# Side-chain recognition between an antibody Fv and a DUF6894 protein

The target was a DUF6894 domain-containing protein from Bradyrhizobium: MVRYFFDIRDDTGLYADEEGLEFQTQREAEIEATQTLSGLARDLAAHEDRTDVAIEVRTDAGRVFQAALIFEPPTTKE

The starting Fv, with each chain numbered sequentially and prefixed H: or L: (target residues take no prefix), was: VH: QVQLVQSGAEVKKPGASVKVSCKASGYTFTGWDLHWVRQAPGQGLEWMGRIDPENGDTKYAPRLQDRVTMTRDTSTSTVYMELSSLRSEDTAVYYCARLIRPVLPSSTDMDYWGQGTTVTVSS VL: DVVMTQSPLSLPVTLGQPASISCKSSQSFDREYYLSAFNWFQQRPGQSPRRLIYKGSTRDSGVPDRFSGSGSGTDFTLKISRVEAEDVGVYYCMQQLKAPLTFGQGTRLEIK

Predicted starting complex, target first:
């Protein structure tokens, strides 16, 4: 069992999960992060928010992976 | 336990720059954004920006983004805020802060603020 | 920018009496994600700010239970049930929903 923390990142900052959840595998934590991101995406879609949002997942040993919703603006010719 | 200790007071002339430091201790420095908030005498609070100390990414308040730069030094657990082209209206107390926002139902923690750094800009 | 508008800006109160501070936002905090972005701060004279209330109504650690927050959507209220001398200071609402982060103008609470 490893404790994973699911921090929320957006334009305004990083917002830490202080409690976390325990899983046997990183794959279980990846599923949880995806589900959390889906809920946030529905809330964000209701507003004209263009900011990216990510679930930055860590353990006590540091950052492990992230799942993100990215709103890329159209590429300008450069 | 968590501490944010800022550099000392500064007196500057208009047109100069100031660089304020904020040394963090008592937590994993790279795991939390640090914010800068200033307060002019007798006035309210104005957010200036924030930095992710892991990678140096920043977001600045649009009113200040042409004049503010935030950097960090992970080896000393220190964040810096530099404000250029100083004006008298930049006279303020400058705070660094670790702000929280518990988006998950079980998330709680306290915000932590530095002691403040007085910057005086006078002609 | 999200505009946070406080009233009153000056609040003289008799010791032991209740106090109430209003904050109105130009943007709604109806959903859980947005409500987590609403905060009340206290700044005592000569001190750094500290958070009192988060998520509109949850007291931070060490905050006396005479402080309470309420509201939803765009309208929030901070109440002090019985004002004590240590409550003197400036109170700010603040939003972390959208950069730039913004504060209300502040409400100066004083004992009259």
């Amino acid at each position: 069992m490893v404790r994973y923390f699911f921090d929320i990142r957006d334009d305004t900052g990083l917002y830490a999960d202080e409690e976390g959840l325990e899983f046997q595998t990183q794959r279980e934590a990846e599923i949880e992060a995806t589900q959390t991101l889906s809920g946030l995406a529905r809330d964000l879609a209701a507003h004209e928010d263009r900011t990216d949002v990510a679930i930055e997942v860590r353990t006590d040993a540091g950052r492990v992976f992230q799942a993100a919703l990215i709103f890329e603006p159209p590429t300008t010719k450069e | 336990q968590v501490q944010l200790v800022q550099s000392g007071a500064e007196v500057k002339k208009p047109g100069a720059s100031v660089k304020v430091s904020c040394k963090a201790s008592g937590y994993t420095f790279t795991g939390w954004d640090l914010h800068w908030v200033r307060q002019a005498p007798g006035q309210g609070l104005e957010w200036m920006g924030r930095i992710d100390p892991e990678n140096g990414d920043t977001k600045y308040a649009p009113r200040l983004q042409d004049r503010v730069t935030m950097t960090r030094d992970t080896s000393t657990s220190t964040v810096y805020m530099e404000l250029s082209s100083l004006r008298s209206e930049d006279t303020a107390v400058y705070y660094c802060a670790r702000l929280i926002r518990p988006v998950l139902p079980s998330s709680t923690d306290m915000d932590y603020w530095g002691q403040g750094t007085t910057v005086t800009v006078s002609s | 920018d999200v505009v946070m508008t406080q009233s009153p800006l000056s609040l003289p109160v008799t010791l032991g009496q209740p106090a109430s501070i209003s904050c109105k936002s130009s943007q709604s905090f109806d959903r859980e994600y947005y409500l987590s972005a609403f905060n009340w701060f206290q700044q005592r004279p000569g001190q750094s700010p500290r958070r009192l209330i988060y998520k509109g109504s949850t007291r931070d650690s060490g905050v006396p239970d005479r402080f309470s927050g309420s509201g939803s959507g765009t309208d929030f209220t901070l109440k002090i049930s019985r004002v004590e001398a240590e409550d003197v200071g400036v109170y700010y609402c603040m939003q972390q929903l959208k950069a730039p982060l913004t504060f209300g103008q502040g409400t100066r609470l004083e004992i009259k």

Nothing was measured experimentally; all structures and binding effects were computational predictions.

## The target's edge strand and helix

The first variant carried H:D33→M. The aspartate had formed a salt bridge with R9, rested on G13 and hydrogen-bonded to the L14 backbone. Modelled binding held about steady. Methionine lay against G13 and L14, perhaps trading polar bonds for packing. The starting design remained the parent, the best design so far.

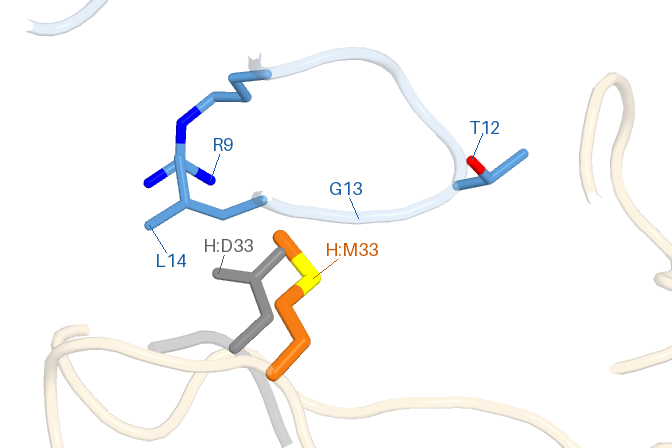
H:D33→M near R9, G13 and L14, with the old side chain gray, the new one orange and target residues blue. Throughout, dashed lines are the polar contacts of just the one model drawn; only those that persist from model to model count as bonds in the text.

The next combined H:S106→G, L:K98→L and L:L101→N. The serine had hydrogen-bonded to E19, the lysine had grazed T12, and the leucine had packed against it. The prediction was a probable loss in affinity. No reliable bound structure emerged, and no single substitution could be blamed.

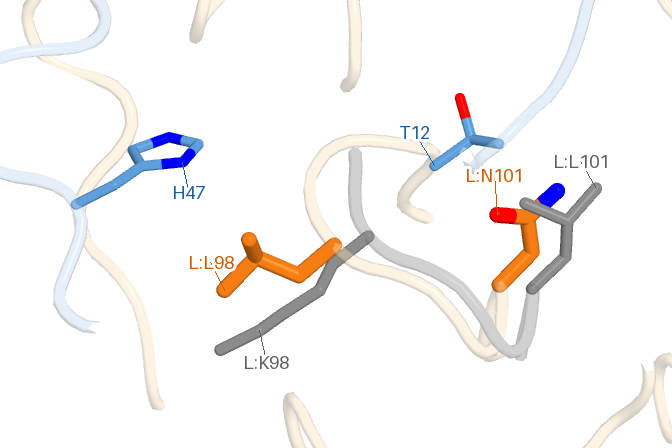
L:K98→L and L:L101→N, with T12 and H47.

L:Y33→V came with L:L97→S and L:K98→R. The tyrosine had hydrogen-bonded to D10 and lain against helix residues L40, D43 and L44; the other two had only brushed T12. For this binder, the combination was predicted to hinder binding severely. The complex could not be modelled with confidence. Losing the ring was a plausible cause, though not isolated.

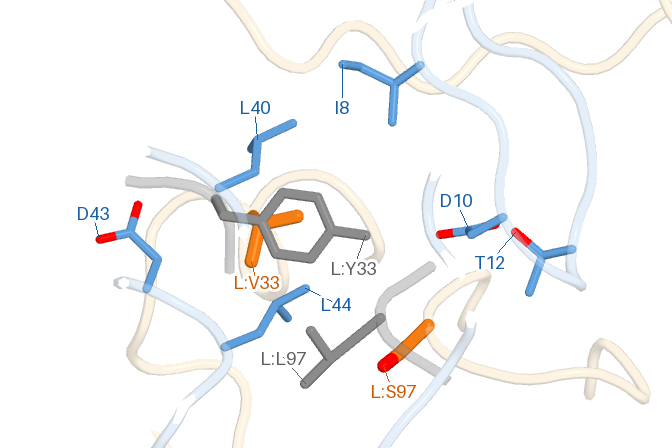
L:Y33→V and L:L97→S, with D10, T12, L40, D43 and L44.

L:R31→K replaced an arginine that packed and paired with D43. Versus the parent, this was predicted to be about as good a binder. Lysine kept the packing without the salt bridge, suggesting that the bridge contributed little.

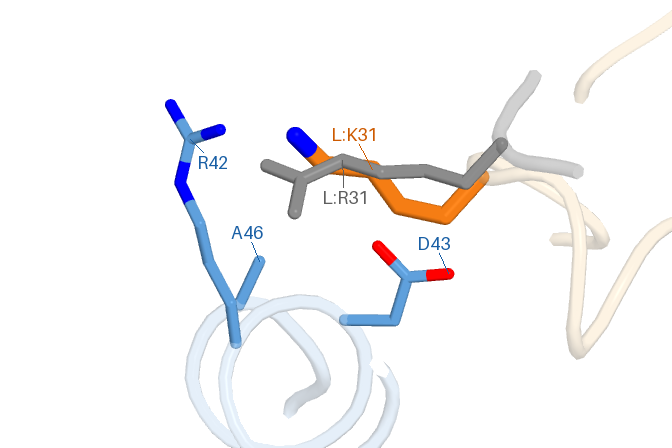
L:R31→K beside R42, D43 and A46.

H:L99→R, H:S106→G and L:Y34→F were made together. The leucine had no consistent target contact, the serine had bonded to E19, and the tyrosine had touched H47 and hydrogen-bonded to the D43 backbone. Once these were made, the modelled interaction was undermined. With no dependable structure, lost hydroxyls and a poorly accommodated arginine both remained possible explanations.

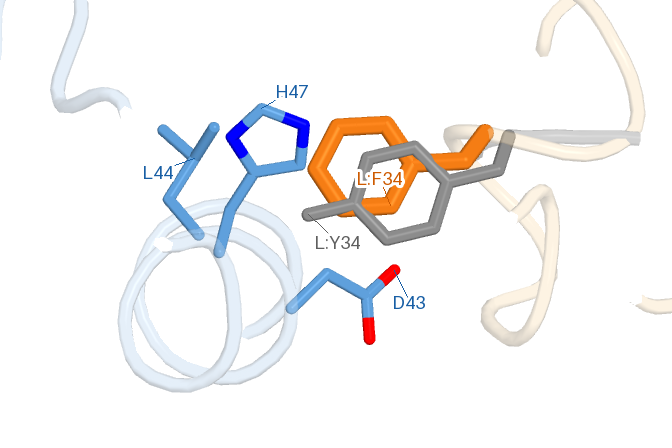
L:Y34→F beside D43, L44 and H47.

L:L97→P altered a leucine that scarcely reached T12. Binding dropped in the model, and the binding geometry was left uncertain. Because proline restricts the backbone, it may have distorted CDR-L3, where neighbouring residues held D11 and T12.

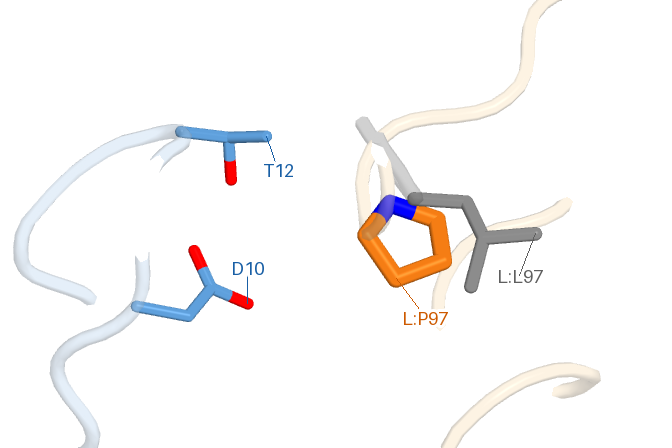
L:L97→P near D10 and T12.

L:Y34→R exchanged the tyrosine that met H47 and the D43 backbone. The prediction suggested no real difference. Arginine still touched H47 and formed a salt bridge with D49, possibly offsetting the lost hydrogen bond. The starting design was still the parent.

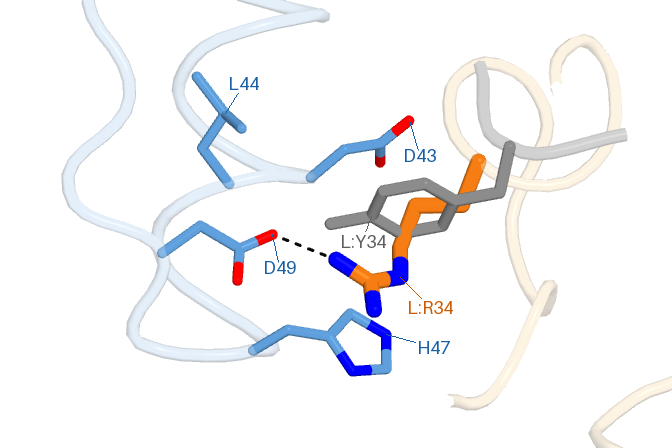
L:Y34→R among D43, L44, H47 and D49.

## CDR-H3 and CDR-L1 around I8 and Y15

H:I100→S changed a CDR-H3 isoleucine in marginal contact with Y15. For this binder, the substitution was predicted to help, and the variant became the parent. Serine hardly touched Y15 either, but H:S106 gained hydrogen bonds to D17 and the E18 backbone, while some contacts elsewhere lapsed. The smaller side chain may have let the loop settle differently.

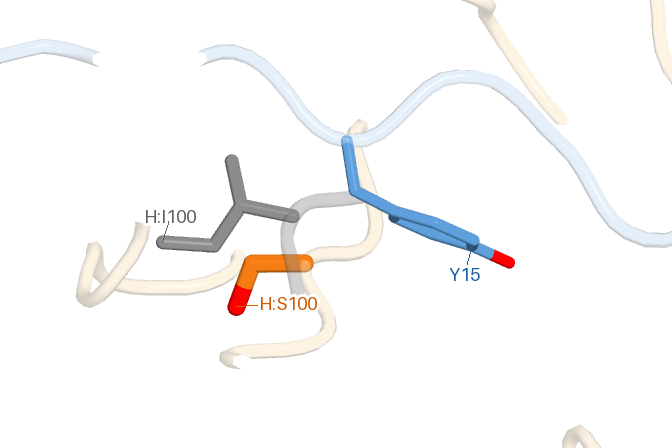
H:I100→S beside Y15.

H:V103→E replaced a valine resting on strand residue I8. Versus the new parent, this was predicted to be the weaker binder. Glutamate still reached I8, but the backbone bond between H:S106 and E18 disappeared. A carboxylate probably suited this hydrophobic spot on an acidic surface poorly.

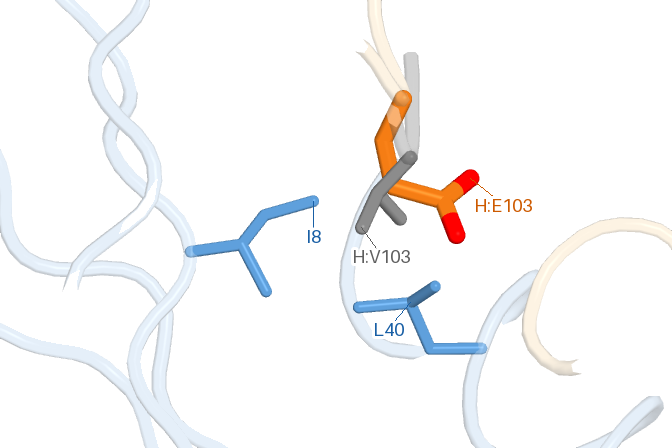
H:V103→E near I8 and L40.

L:Y33→N replaced the tyrosine that hydrogen-bonded to D10 and, in this parent, covered L40, D43, L44 and V53. Once it was made, the computed interaction was severely undermined. No trustworthy complex resulted; asparagine was presumably too short and polar to cover that patch.

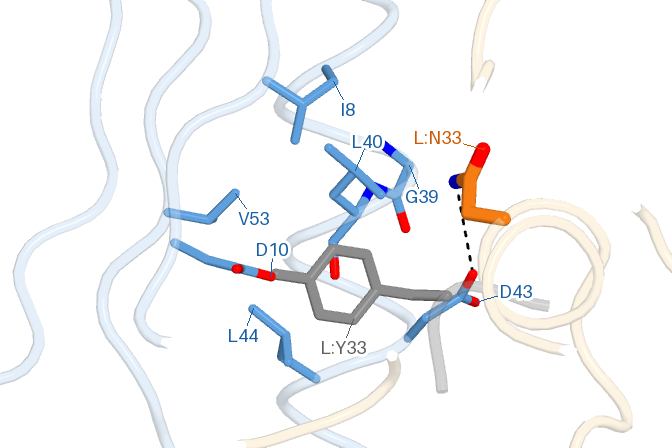
L:Y33→N among D10, L40, D43, L44 and V53.

The same tyrosine was changed by L:Y33→M, alongside H:N55→Q and H:T108→I, where the old residues had skimmed R63 and E18 respectively. Modelled binding dropped. Methionine retained only the L40 contact, and neither heavy-chain replacement engaged the target firmly. The missing ring and hydroxyl were the likeliest cause, although the three effects could not be separated.

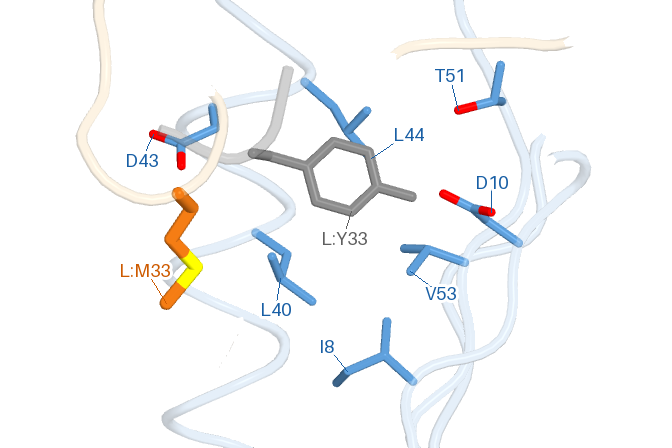
L:Y33→M among D10, L40, D43, L44 and V53.

## The loop at A16 and the end of the helix

H:W32→N, H:D109→A and L:Y34→R were combined. The tryptophan had rested on A16, the aspartate had sat near the like-charged E18, and the tyrosine had lain against L44 and H47. The prediction was a probable gain in affinity, and all three were carried forward. Asparagine hydrogen-bonded to the A16 backbone, alanine packed against E18, and arginine met D43 and H47. Salt bridges formed between H:R98 and E18 and between H:K59 and D11, while H:D33 lost its bridge to R9. Relieved repulsion and the new backbone bond were both plausible contributors, but neither was tested alone.

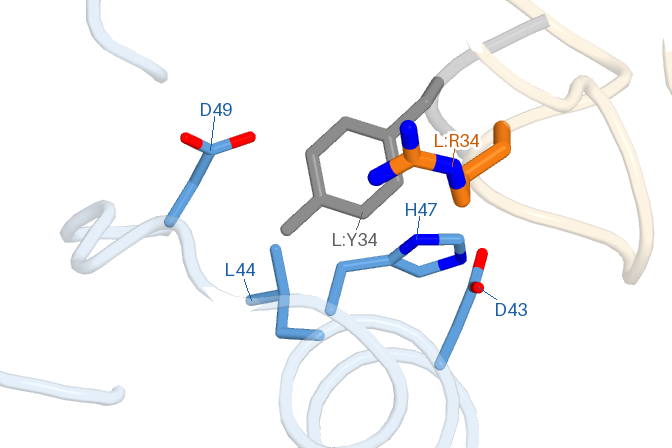
L:Y34→R with D43, L44, H47 and D49.

H:G31→V added a side chain where glycine had only brushed L14 and A16. For this binder, it was predicted to help, giving a new parent. Valine packed against A16 and R58, and neighbouring H:N32 gained contact with Y15 and a hydrogen bond to the L14 backbone. It probably filled a small gap and steadied CDR-H1.

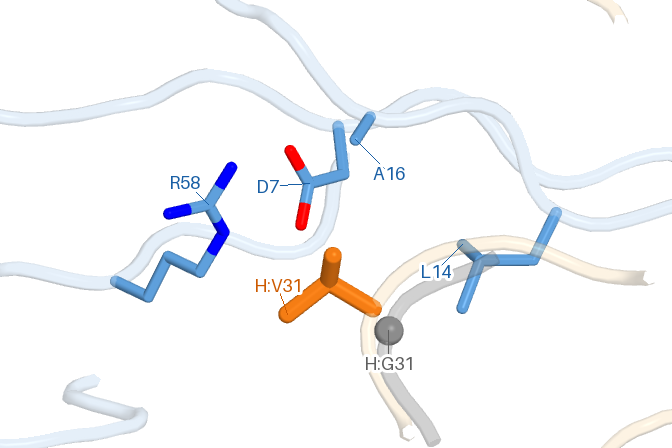
H:G31→V near L14, A16 and R58.

H:V31→M lengthened the side chain lying against A16 and R58. Versus the parent, this was expected to be the weaker binder. Methionine kept R58 but lost A16, and H:N32 lost its bond to L14, suggesting that a long, flexible chain fitted less snugly.

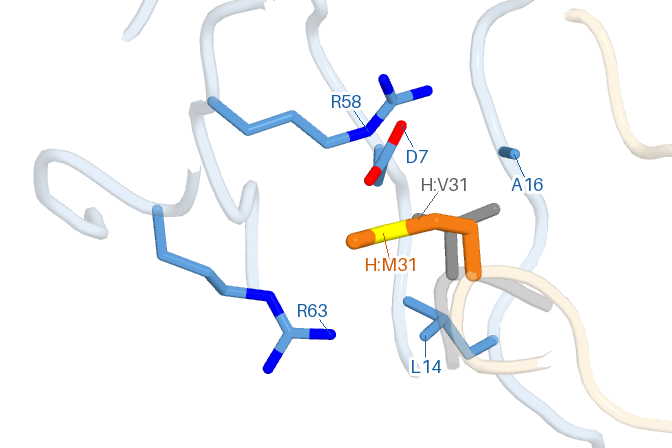
H:V31→M near L14, A16, R58 and R63.

H:V31→S exchanged the same valine for a small polar residue. Once it was made, the predicted interaction was undermined. Serine, like glycine, only grazed L14 and A16, apparently lacking the nonpolar bulk to fill the space. Valine stayed.

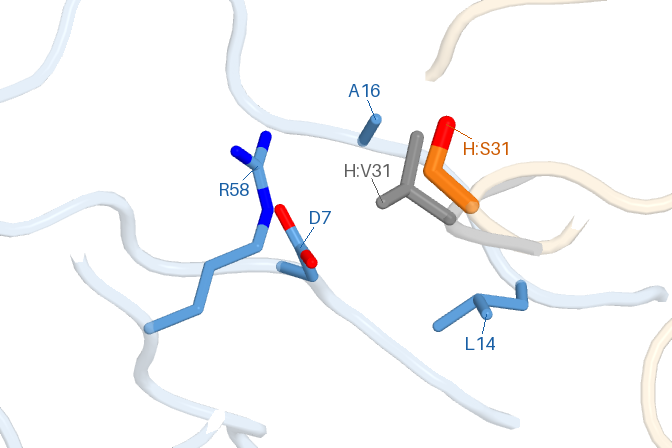
H:V31→S near L14, A16 and R58.

L:R34→Y restored tyrosine in place of an arginine that by then touched H47 and paired with D49. Modelled binding rose, and the substitution was kept. Tyrosine packed against D43, L44, H47 and D49 and hydrogen-bonded to D49, while H:R101 and L:Y33 gained contact with I8. Broader packing may have outweighed the salt bridge. Since the two residues had ranked about equally in the starting design, the advantage seemed to depend on the surrounding substitutions.

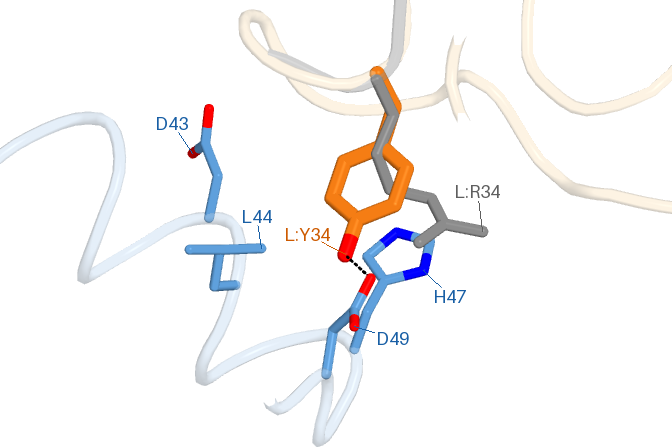
L:R34→Y among D43, L44, H47 and D49.

## The interface as a whole

This last variant was the best overall, with predicted binding far better than the start. It carried H:G31→V, H:W32→N, H:I100→S and H:D109→A.

Its sequence was: VH: QVQLVQSGAEVKKPGASVKVSCKASGYTFTVNDLHWVRQAPGQGLEWMGRIDPENGDTKYAPRLQDRVTMTRDTSTSTVYMELSSLRSEDTAVYYCARLSRPVLPSSTAMDYWGQGTTVTVSS VL: DVVMTQSPLSLPVTLGQPASISCKSSQSFDREYYLSAFNWFQQRPGQSPRRLIYKGSTRDSGVPDRFSGSGSGTDFTLKISRVEAEDVGVYYCMQQLKAPLTFGQGTRLEIK

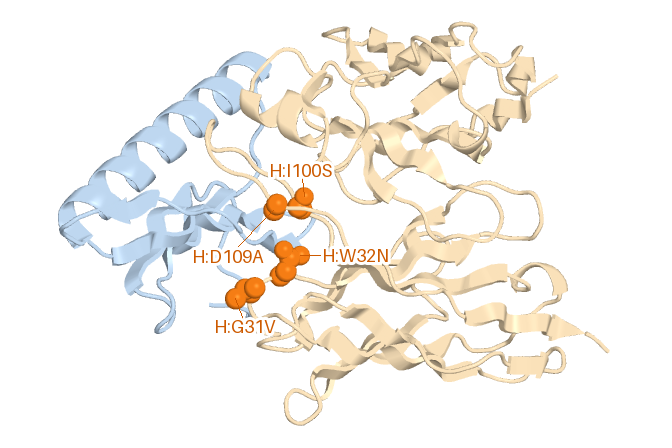
The final complex, with the target pale blue, the binder pale orange and side chains differing from the start as orange spheres.

Against the target's helix, the predictions favored tyrosines. L:Y33 covered a hydrophobic patch while bonding to D10, and every variant lacking it fared worse; L:Y34 was preferred to arginine in the final setting. Near A16 and R58 they favored compact, nonpolar H:V31 over glycine, serine or methionine, and within CDR-H3, serine over isoleucine at H:100. Hydrogen-bonding H:N32 and uncharged H:A109 were supported only jointly. Complementary charges completed the modelled interface: H:K59, H:R98 and H:R101 met D11, E18 and D10, while H:D52 and H:E54 met R9 and R63. The predictions argued against a smaller residue in place of L:Y33, an acid at H:103 facing I8, and proline at L:97.